Side-chain substitutions in a minibinder for an actinomycete N-acetyltransferase

The target is an N-acetyltransferase from Actinomycetes, or possibly one domain of it, with the sequence: MTAVPLIGIRPARDDELAVVAALRWRWVAEKDGLPHRNRDEFVREFADWARAHAETHRCLVAVRDERVLGMAFLALTPRVPTPHDFSRICGDVQCVYVVPEARDSGVGGLLIEATLRLAAELGLERVTVHSSDRAIPAYLRHGFSVSKNLLQSELRIAVDVPANRTYS

The starting binder has 65 residues: MEVTVVAIENEKDNTATIDVIIRDDNGKLYKFQDAEADKEKIDEEFIEKLVKEAIKKYKEKKKKQ

Predicted complex (target, then binder):
């Protein structure tokens, strides 16, 4: 039994935010090629950003043997109150990523599930995600469904930006 | 058959939910959510017991297929 891997899914610690930033860099580099900026500077800036936004952007990590294998962010947005509820909050799933060597082990789906459990513990009214085409089946298997009443408008205008820009 | 154990920590207390994931030779995943326990009670013996129970359930499910 000592050969069975044990993966922990939990909130990221402060000292893990640089590793999370490195995963974000790795993901972008894999998808779009090397970014046009200094990696170490990005990692420091991202870790500072994550630390400063810990109350509104909750970060979960998947860990095996003290190594971070994956991450997910849950962004929190307060909603306009109703006469019945002044504590309305919705969530948005962002940046679900698992390193290639841990893919196909179910970890990505469990990160999605853990994010939804966190949302339930926080009392969130609704959770959304803007998913890549490849990831849609995983979200559908793990508690998401398509809603005709959730609409979006594309407002981002293309400027002199590399063609490999993507959303998670 | 590959077996992975995942412990998902609950934010509100010192507990975790333990899932046992079995991946068959075709890559299909089976999840057995068998336990919620205090984190300090989750040791090697506890995990071994859950894994054995999950493998038993998995084999029973495969016989029905």
């Amino acid at each position: 039994m000592t050969a069975v891997p044990l993966i922990g899914i939990r909130p990221a610690r402060d000292d893990e935010l640089a590793v999370v930033a490195a995963l974000r860099w790795r993901w972008v580099a894999e998808k779009d090629g090397l970014p046009h900026r200094n990696r170490d500077e990005f990692v420091r800036e991202f870790a500072d950003w994550a630390r400063a936004h810990a109350e509104t952007h909750r970060c979960l990590v998947a860990v095996r043997d003290e190594r971070v294998l994956g991450m997910a962010f849950l962004a929190l947005t307060p909603r306009v109150p109703t006469p019945h509820d002044f504590s309305r909050i919705c969530g948005d799933v962002q940046c679900v990523y698992v390193v290639p060597e841990a893919r196909d082990s179910g970890v990505g789906g469990l990160l999605i599930e853990a994010t939804l459990r966190l949302a339930a513990e926080l009392g969130l009214e609704r959770v959304t995600v803007h998913s890549s085409d490849r990831a849609i089946p995983a979200y559908l298997r793990h508690g998401f469904s398509v809603s005709k009443n959730l609409l979006q408008s594309e407002l981002r205008i293309a400027v002199d930006v590399p063609a490999n820009r993507t959303y998670s | 058959m590959e077996v992975t154990v995942v412990a998902i920590e609950n934010e509100k207390d010192n507990t975790a939910t333990i899932d046992v994931i079995i991946r068959d030779d075709n890559g299909k995943l089976y999840k057995f959510q068998d336990a919620e326990a205090d984190k300090e009670k989750i040791d090697e013996e506890f995990i071994e017991k859950l894994v054995k129970e999950a493998i038993k359930k998995y084999k029973e499910k495969k016989k029905k297929q």

The site comprises the target's N-terminal stretch, including a strand from Leu6 to Ile9, and the neighbouring helix that bears Leu110, Glu113, Ala114, Arg117 and Glu121. The binder's first strand pairs with the target's strand, while its second and third strands face the helix. Every structure and binding outcome described here is computed, not measured. Each design is compared with its parent, the best design up to that point.

The predicted affinity conferred by E11K+K12I trails that of the parent by a wide margin. In the parent's loop, Glu11 forms a salt bridge with the target's Arg58 and rests on its Leu118, while Lys12 lies against its Glu121. Reversing the charge at position 11 could create repulsion from Arg58, but the model finds no reliable pose, and neither substitution can be singled out.

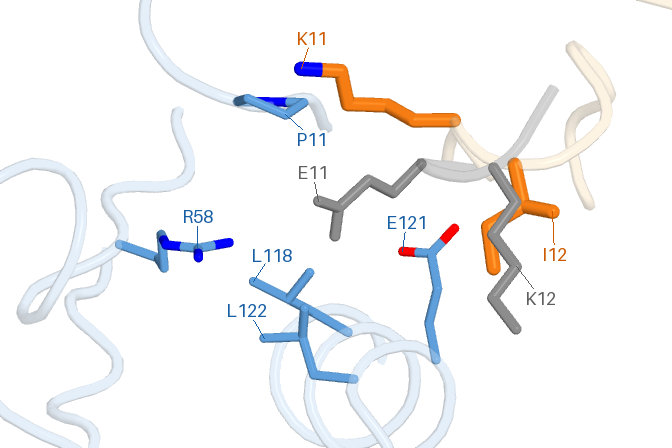
E11K+K12I near the target's Arg58, Leu118 and Glu121, with old side chains in gray, new ones in orange and target residues in blue. Each close-up shows one of several predicted models, with close polar atoms joined by dashes; the text follows the consensus of the predictions, so the two can differ.

For this binder, V3D+E11D is predicted to hinder binding severely. Asp3 puts a charge where valine touched the target's Val4, and Asp11 keeps its charge but has less reach toward the target's Arg58. Either could be costly, though the placement is too uncertain to tell.

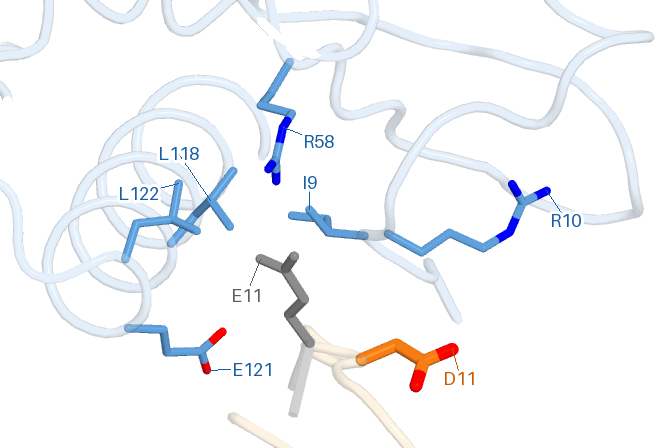
E11D, laid onto the parent's pose, with the target's Arg58, Leu118 and Glu121.

With A7Q+E9D, the modelled association with the target seems to hold. Both first-strand positions keep their backbone hydrogen bonds, position 7 to the target's Ile7 and Ile9 and position 9 to its Ile9, and Asp9 still lies against its Arg10. Pairing through the main chain probably explains the tolerance. The parent is retained.

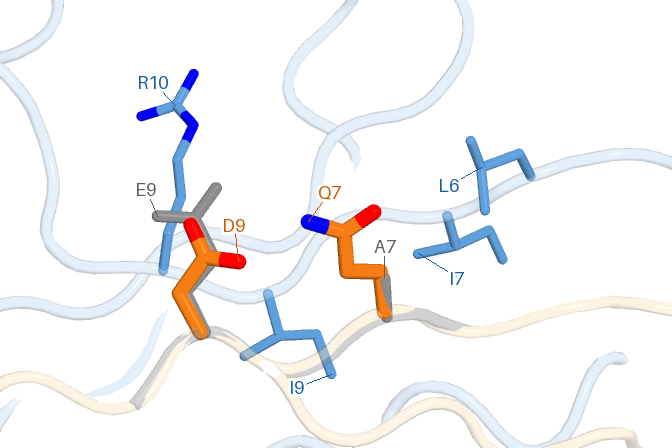
A7Q+E9D beside the target's Leu6, Ile7, Ile9 and Arg10.

Once V5R+I8V is made, the binder is expected to grip the target more loosely than the parent does. The parent's Val5 pairs with the target's Pro5 and Ile7 and covers its Leu6, while Ile8 meets its Ile9 and Ala114. A charge at one nonpolar contact and a smaller side chain at the other may both cost packing, but no dependable pose shows this.

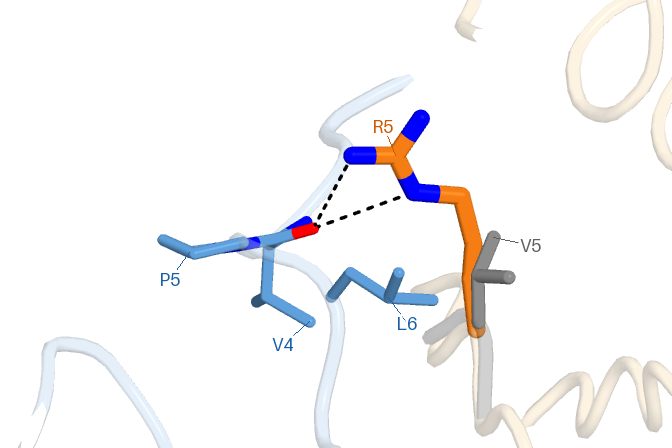
V5R with the target's Val4, Pro5 and Leu6.

On this prediction, T17S+E48V would make binding no different. Ser17, on the second strand, keeps the hydrogen bond to the target's Arg117 but loses threonine's packing against it. In the binder's helix, Val48 only grazes the target's Met1, on which glutamate had rested. Neither packing contact appears essential, and the parent stays.

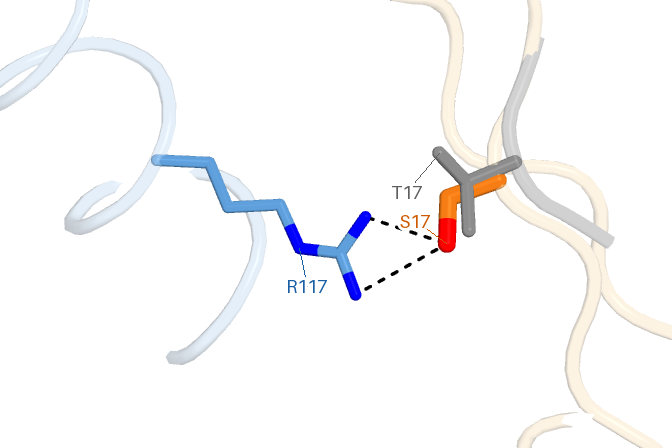
T17S next to the target's Arg117.

The computed affinity conferred by V6I+K57A roughly equals that of the parent. Ile6 still meets the target's Ile9 and Leu110 and exchanges its Ile7 for its Val107, so this nonpolar patch seems to accept either branched residue. Binder position 57 has no lasting contact in either form. Neither substitution is kept.

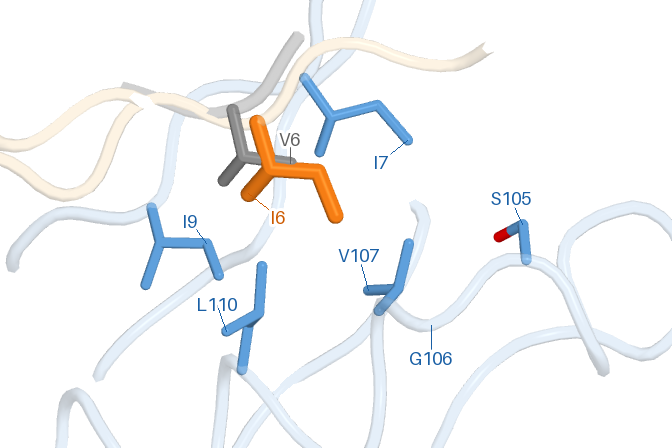
V6I among the target's Ile7, Ile9, Val107 and Leu110.

For this binder, D19N is predicted to help binding greatly. Asp19, on the second strand, formed a salt bridge with the target's Arg117 but also sat near its negatively charged Glu113. Neutral Asn19 has neither interaction and settles against the target's Leu110. Elsewhere, the binder's Ile21 gains contact with the target's Ser105, and Glu11 loses its bridge to the target's Arg58. Removing a charge from beside an acid and a leucine is plausibly worth more than the lost ion pairs. This design becomes the parent.

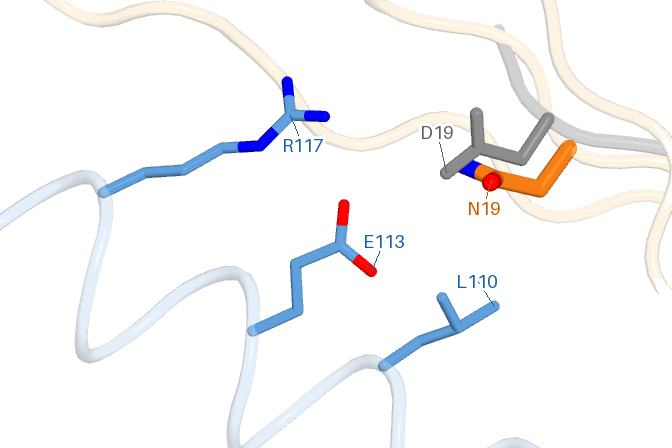
D19N with the target's Leu110, Glu113 and Arg117.

With I21V+E44S, the predicted association seems unchanged. Ile21 lay on the target's Ser105, Gly106 and Leu110, which the shorter valine only brushes, while binder position 44 stays clear of the interface. A smaller nonpolar residue appears adequate at position 21, but the pair is not adopted.

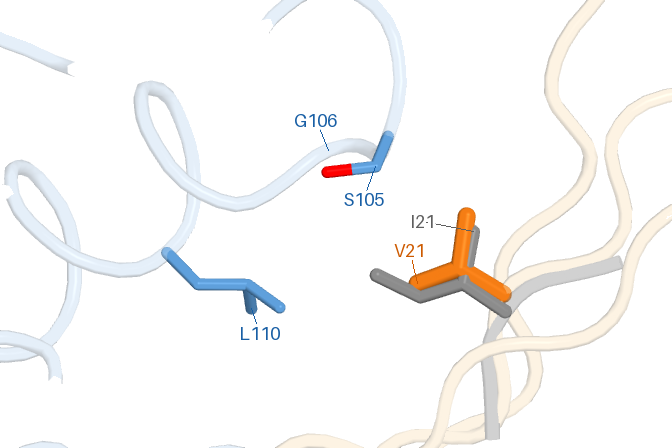
I21V facing the target's Ser105, Gly106 and Leu110.

Once V3Q+Q33S is made, the binder should, by prediction, grip about as tightly as the parent. Gln3 makes only glancing contact with the target's Val4, where valine had packed, and Ser33 on the third strand gives up a hydrogen bond to the target's Glu113. Both contacts seem dispensable here, and the parent is unchanged.

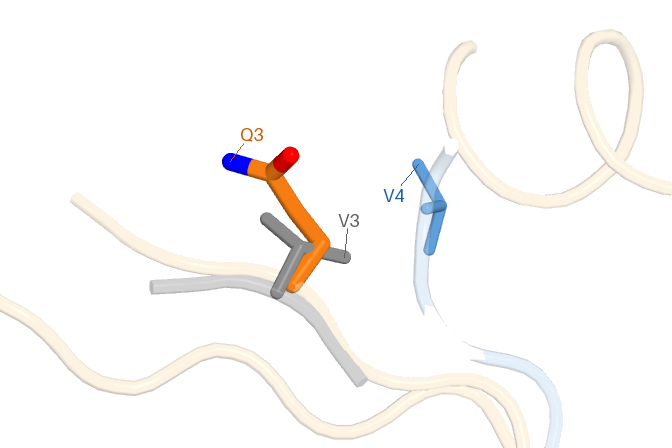
V3Q beside the target's Val4.

On this prediction, V5Y would make binding much weaker. Tyrosine replaces the compact valine that sits on the target's Leu6 within the paired strands, and the binder can no longer be placed with confidence. The ring may be too bulky for this arrangement of the strands.

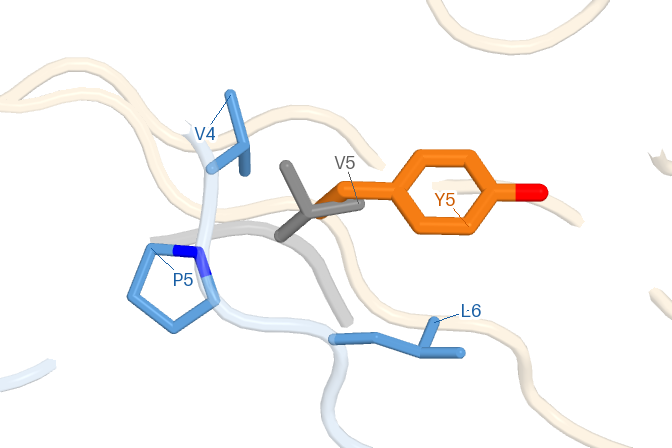
V5Y with the target's Val4, Pro5 and Leu6.

The modelled affinity conferred by E9K falls below that of the parent. Lys9 keeps the backbone bond to the target's Ile9 and the contact with its Arg10, but now sets one positive charge beside another. Repulsion is the likely cause, consistent with the earlier tolerance of aspartate here.

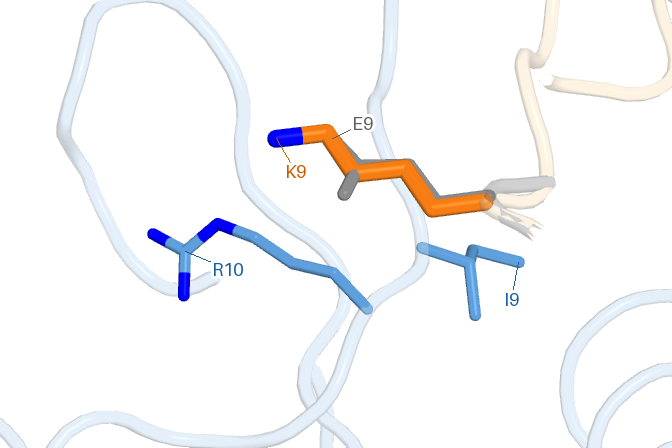
E9K next to the target's Ile9 and Arg10.

For this binder, I8L+I21D is expected to hinder binding badly. Ile8 fitted among the target's Ile9, Leu110, Glu113 and Ala114, whereas Leu8 reaches only its Ile9 and Arg117. Asp21 loses isoleucine's seat on the target's Ser105 and Gly106 and scarcely meets its Leu110, from which the binder's Asn19 also withdraws. Thinner cover over Leu110 is a plausible explanation, to which both substitutions may contribute.

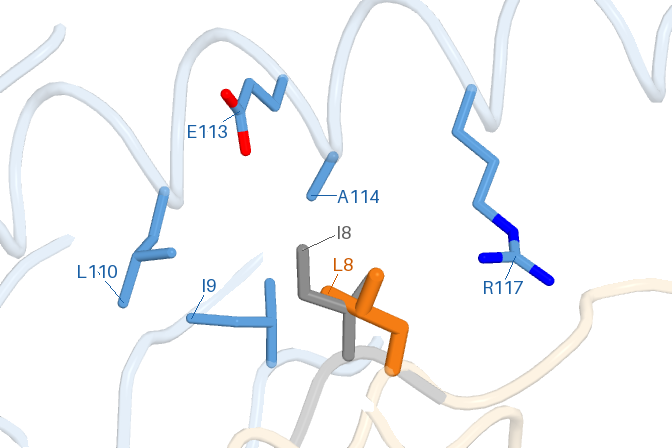
I8L with the target's Ile9, Leu110, Glu113, Ala114 and Arg117.

With T4V, the computed association seems to stay level. Valine has nearly the shape of threonine, keeps the contact with the target's Ile7 and adds one with its Pro5. The hydroxyl appears unnecessary, but the extra contact brings no clear gain and the parent stands.

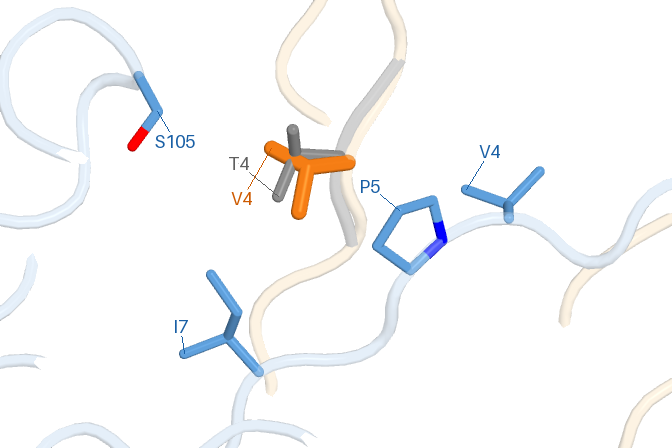
T4V near the target's Val4, Pro5 and Ile7.

Once V5R+K12M is made, the binder is predicted to grip far more loosely than the parent. Arg5 turns toward the target's Val4, giving up the packing on its Leu6 and the backbone bond to its Pro5, and the binder's Val3 and Thr4 lose their contacts too. Met12 lies against the target's Glu121, which lysine only skimmed. Disruption at the start of the strand is the likelier cause, since both designs containing Arg5 fare poorly, although neither isolates it.

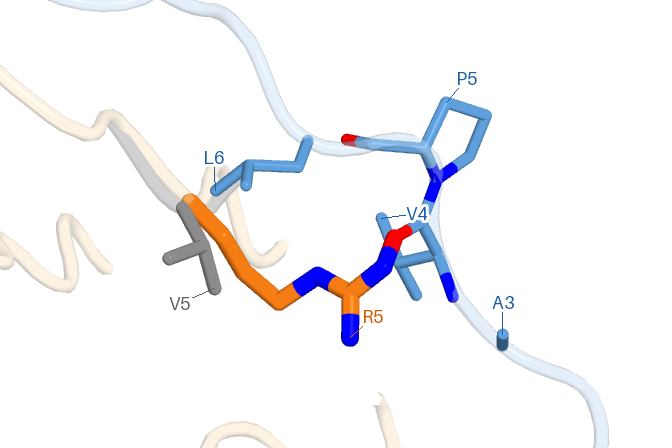
V5R with the target's Val4, Pro5 and Leu6.

On this prediction, A7H+I21T would weaken binding substantially. His7 keeps alanine's backbone bonds to the target's Ile7 and Ile9, but Thr21 leaves its Gly106 and Leu110 and hardly reaches its Ser105. The binder's Leu29 also loses Ser105, and Thr17 its hydrogen bond to the target's Arg117. Since valine was tolerated at position 21 and aspartate accompanied a large loss, polarity there is suspect, though histidine may share responsibility.

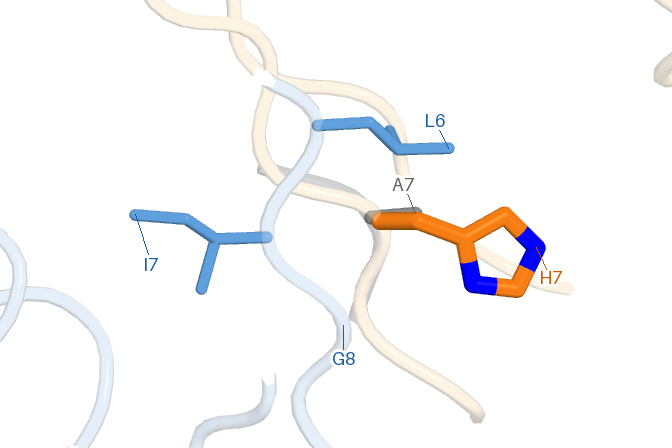
A7H beside the target's Leu6, Ile7 and Gly8.

The predicted affinity conferred by I8Q+E48L lies far below that of the parent. Gln8 gains hydrogen bonds to the target's Arg117 and Ala114 backbone but abandons its Leu110 and Glu113, while the binder's Thr17 loses its own bond to Arg117. Leu48 drops an already faint contact with the target's Met1. The new bonds probably do not repay the loss of isoleucine's nonpolar fit.

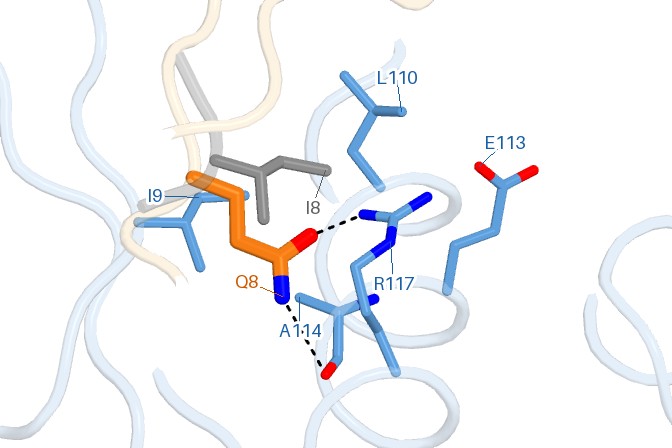
I8Q among the target's Ile9, Leu110, Ala114 and Arg117.

For this binder, V5Y+E11H is predicted to help binding. The pose shifts, and the strand pairing slips by one residue: the binder's Val6 takes over the backbone bonds to the target's Pro5 and Ile7 and the packing on its Leu6. Tyr5 now lies among the target's Pro5, Ile7, Ser105, Val107 and Leu110, hydrogen bonding to the backbone of Ser105 and Val107. His11 only grazes the target's Arg117, and the like-charge pairing of Glu11 with the target's Glu121 is gone.

V5Y alone was strongly unfavourable in the same parent, so its effect depends on position 11. Histidine may release the loop and let the strand slide to where the ring fits, although E11H was not tried alone. This design becomes the parent.

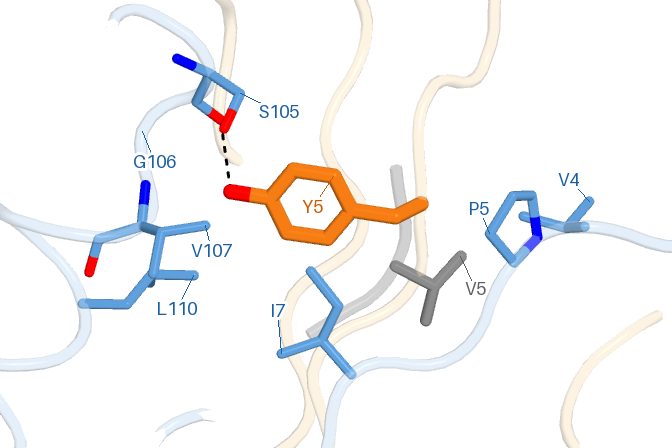
V5Y with the target's Pro5, Ile7, Ser105, Val107 and Leu110.

With T4E+K12M, the modelled association seems to improve. Glu4, like threonine before it, makes only slight contact with the target's Pro5. Lys12 met just the target's Glu121, whereas Met12 also covers its Leu118 and Leu122 and forms a backbone hydrogen bond to Glu121, though the binder's Asp13 now approaches that acid. A flexible nonpolar side chain on two leucines probably explains the gain. K12M is not isolated, however, and it did not reach those leucines when combined with V5R. Both substitutions are carried forward.

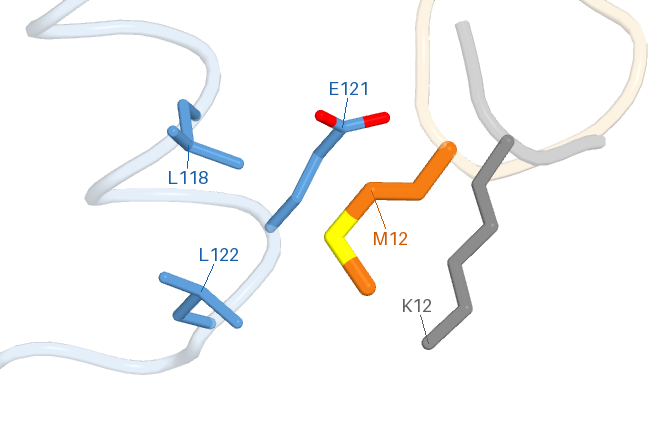
K12M against the target's Leu118, Glu121 and Leu122.

Once E9Y+I47V is made, the binder is expected to grip less tightly than the parent. In the shifted pose, Glu9 lies on the target's Ile9, Ala114 and Arg117 and forms a salt bridge with the arginine. Tyr9 keeps the packing but exchanges the bridge for a hydrogen bond to the Ala114 backbone. In the binder's helix, Val47 largely loses isoleucine's contact with the target's Leu6. Either loss may matter, and new contacts from the binder's His11 and Glu36 to Arg117 apparently do not compensate.

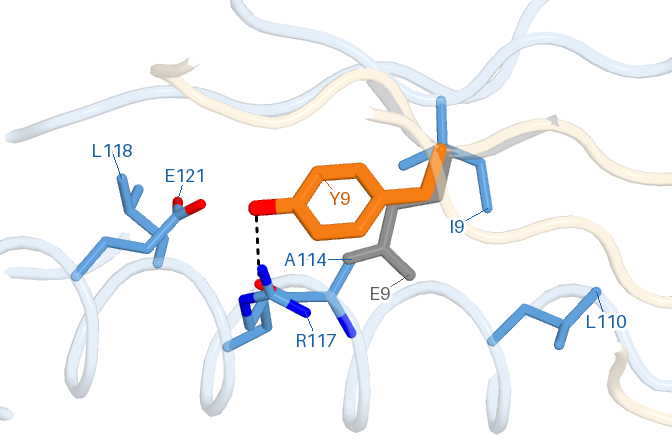
E9Y with the target's Ile9, Ala114 and Arg117.

The best design overall carries T4E+V5Y+E11H+K12M+D19N. It is predicted to bind far better than the starting binder, with a confidently modelled interface, and its sequence is: MEVEYVAIENHMDNTATINVIIRDDNGKLYKFQDAEADKEKIDEEFIEKLVKEAIKKYKEKKKKQ

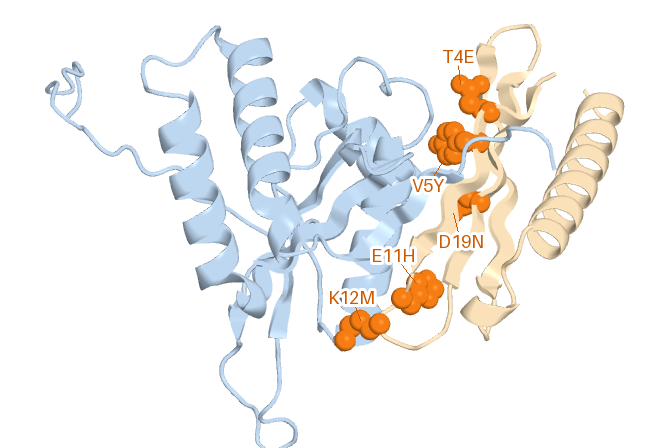
The final complex, with the target in pale blue, the binder in pale orange and side chains that differ from the start as orange spheres.

The predictions favour a binder that pairs its backbone with the target from Pro5 to Ile9, here through Val6, Ile8 and Asn10, and covers the nonpolar surfaces alongside. In the final pose, this means a tyrosine at position 5 against the target's Val107 and Leu110, supported by histidine at 11, and a flexible nonpolar residue such as methionine at 12 over the target's Leu118 and Leu122. The best-supported single choice is neutral asparagine in place of aspartate at position 19, near the target's Leu110 and Glu113. Less directly, the predictions favour an acid at position 9 for the target's Arg117 and isoleucine at 47 for its Leu6.

The predictions disfavour lysine at position 9, arginine at 5, and tyrosine at 5 while Glu11 remains. Designs with a polar residue at 21 or a replacement for Ile8 also fare poorly, though always with a second substitution present. Most of these warnings come from the original strand pairing, and the side chain a position needs can change when that pairing shifts.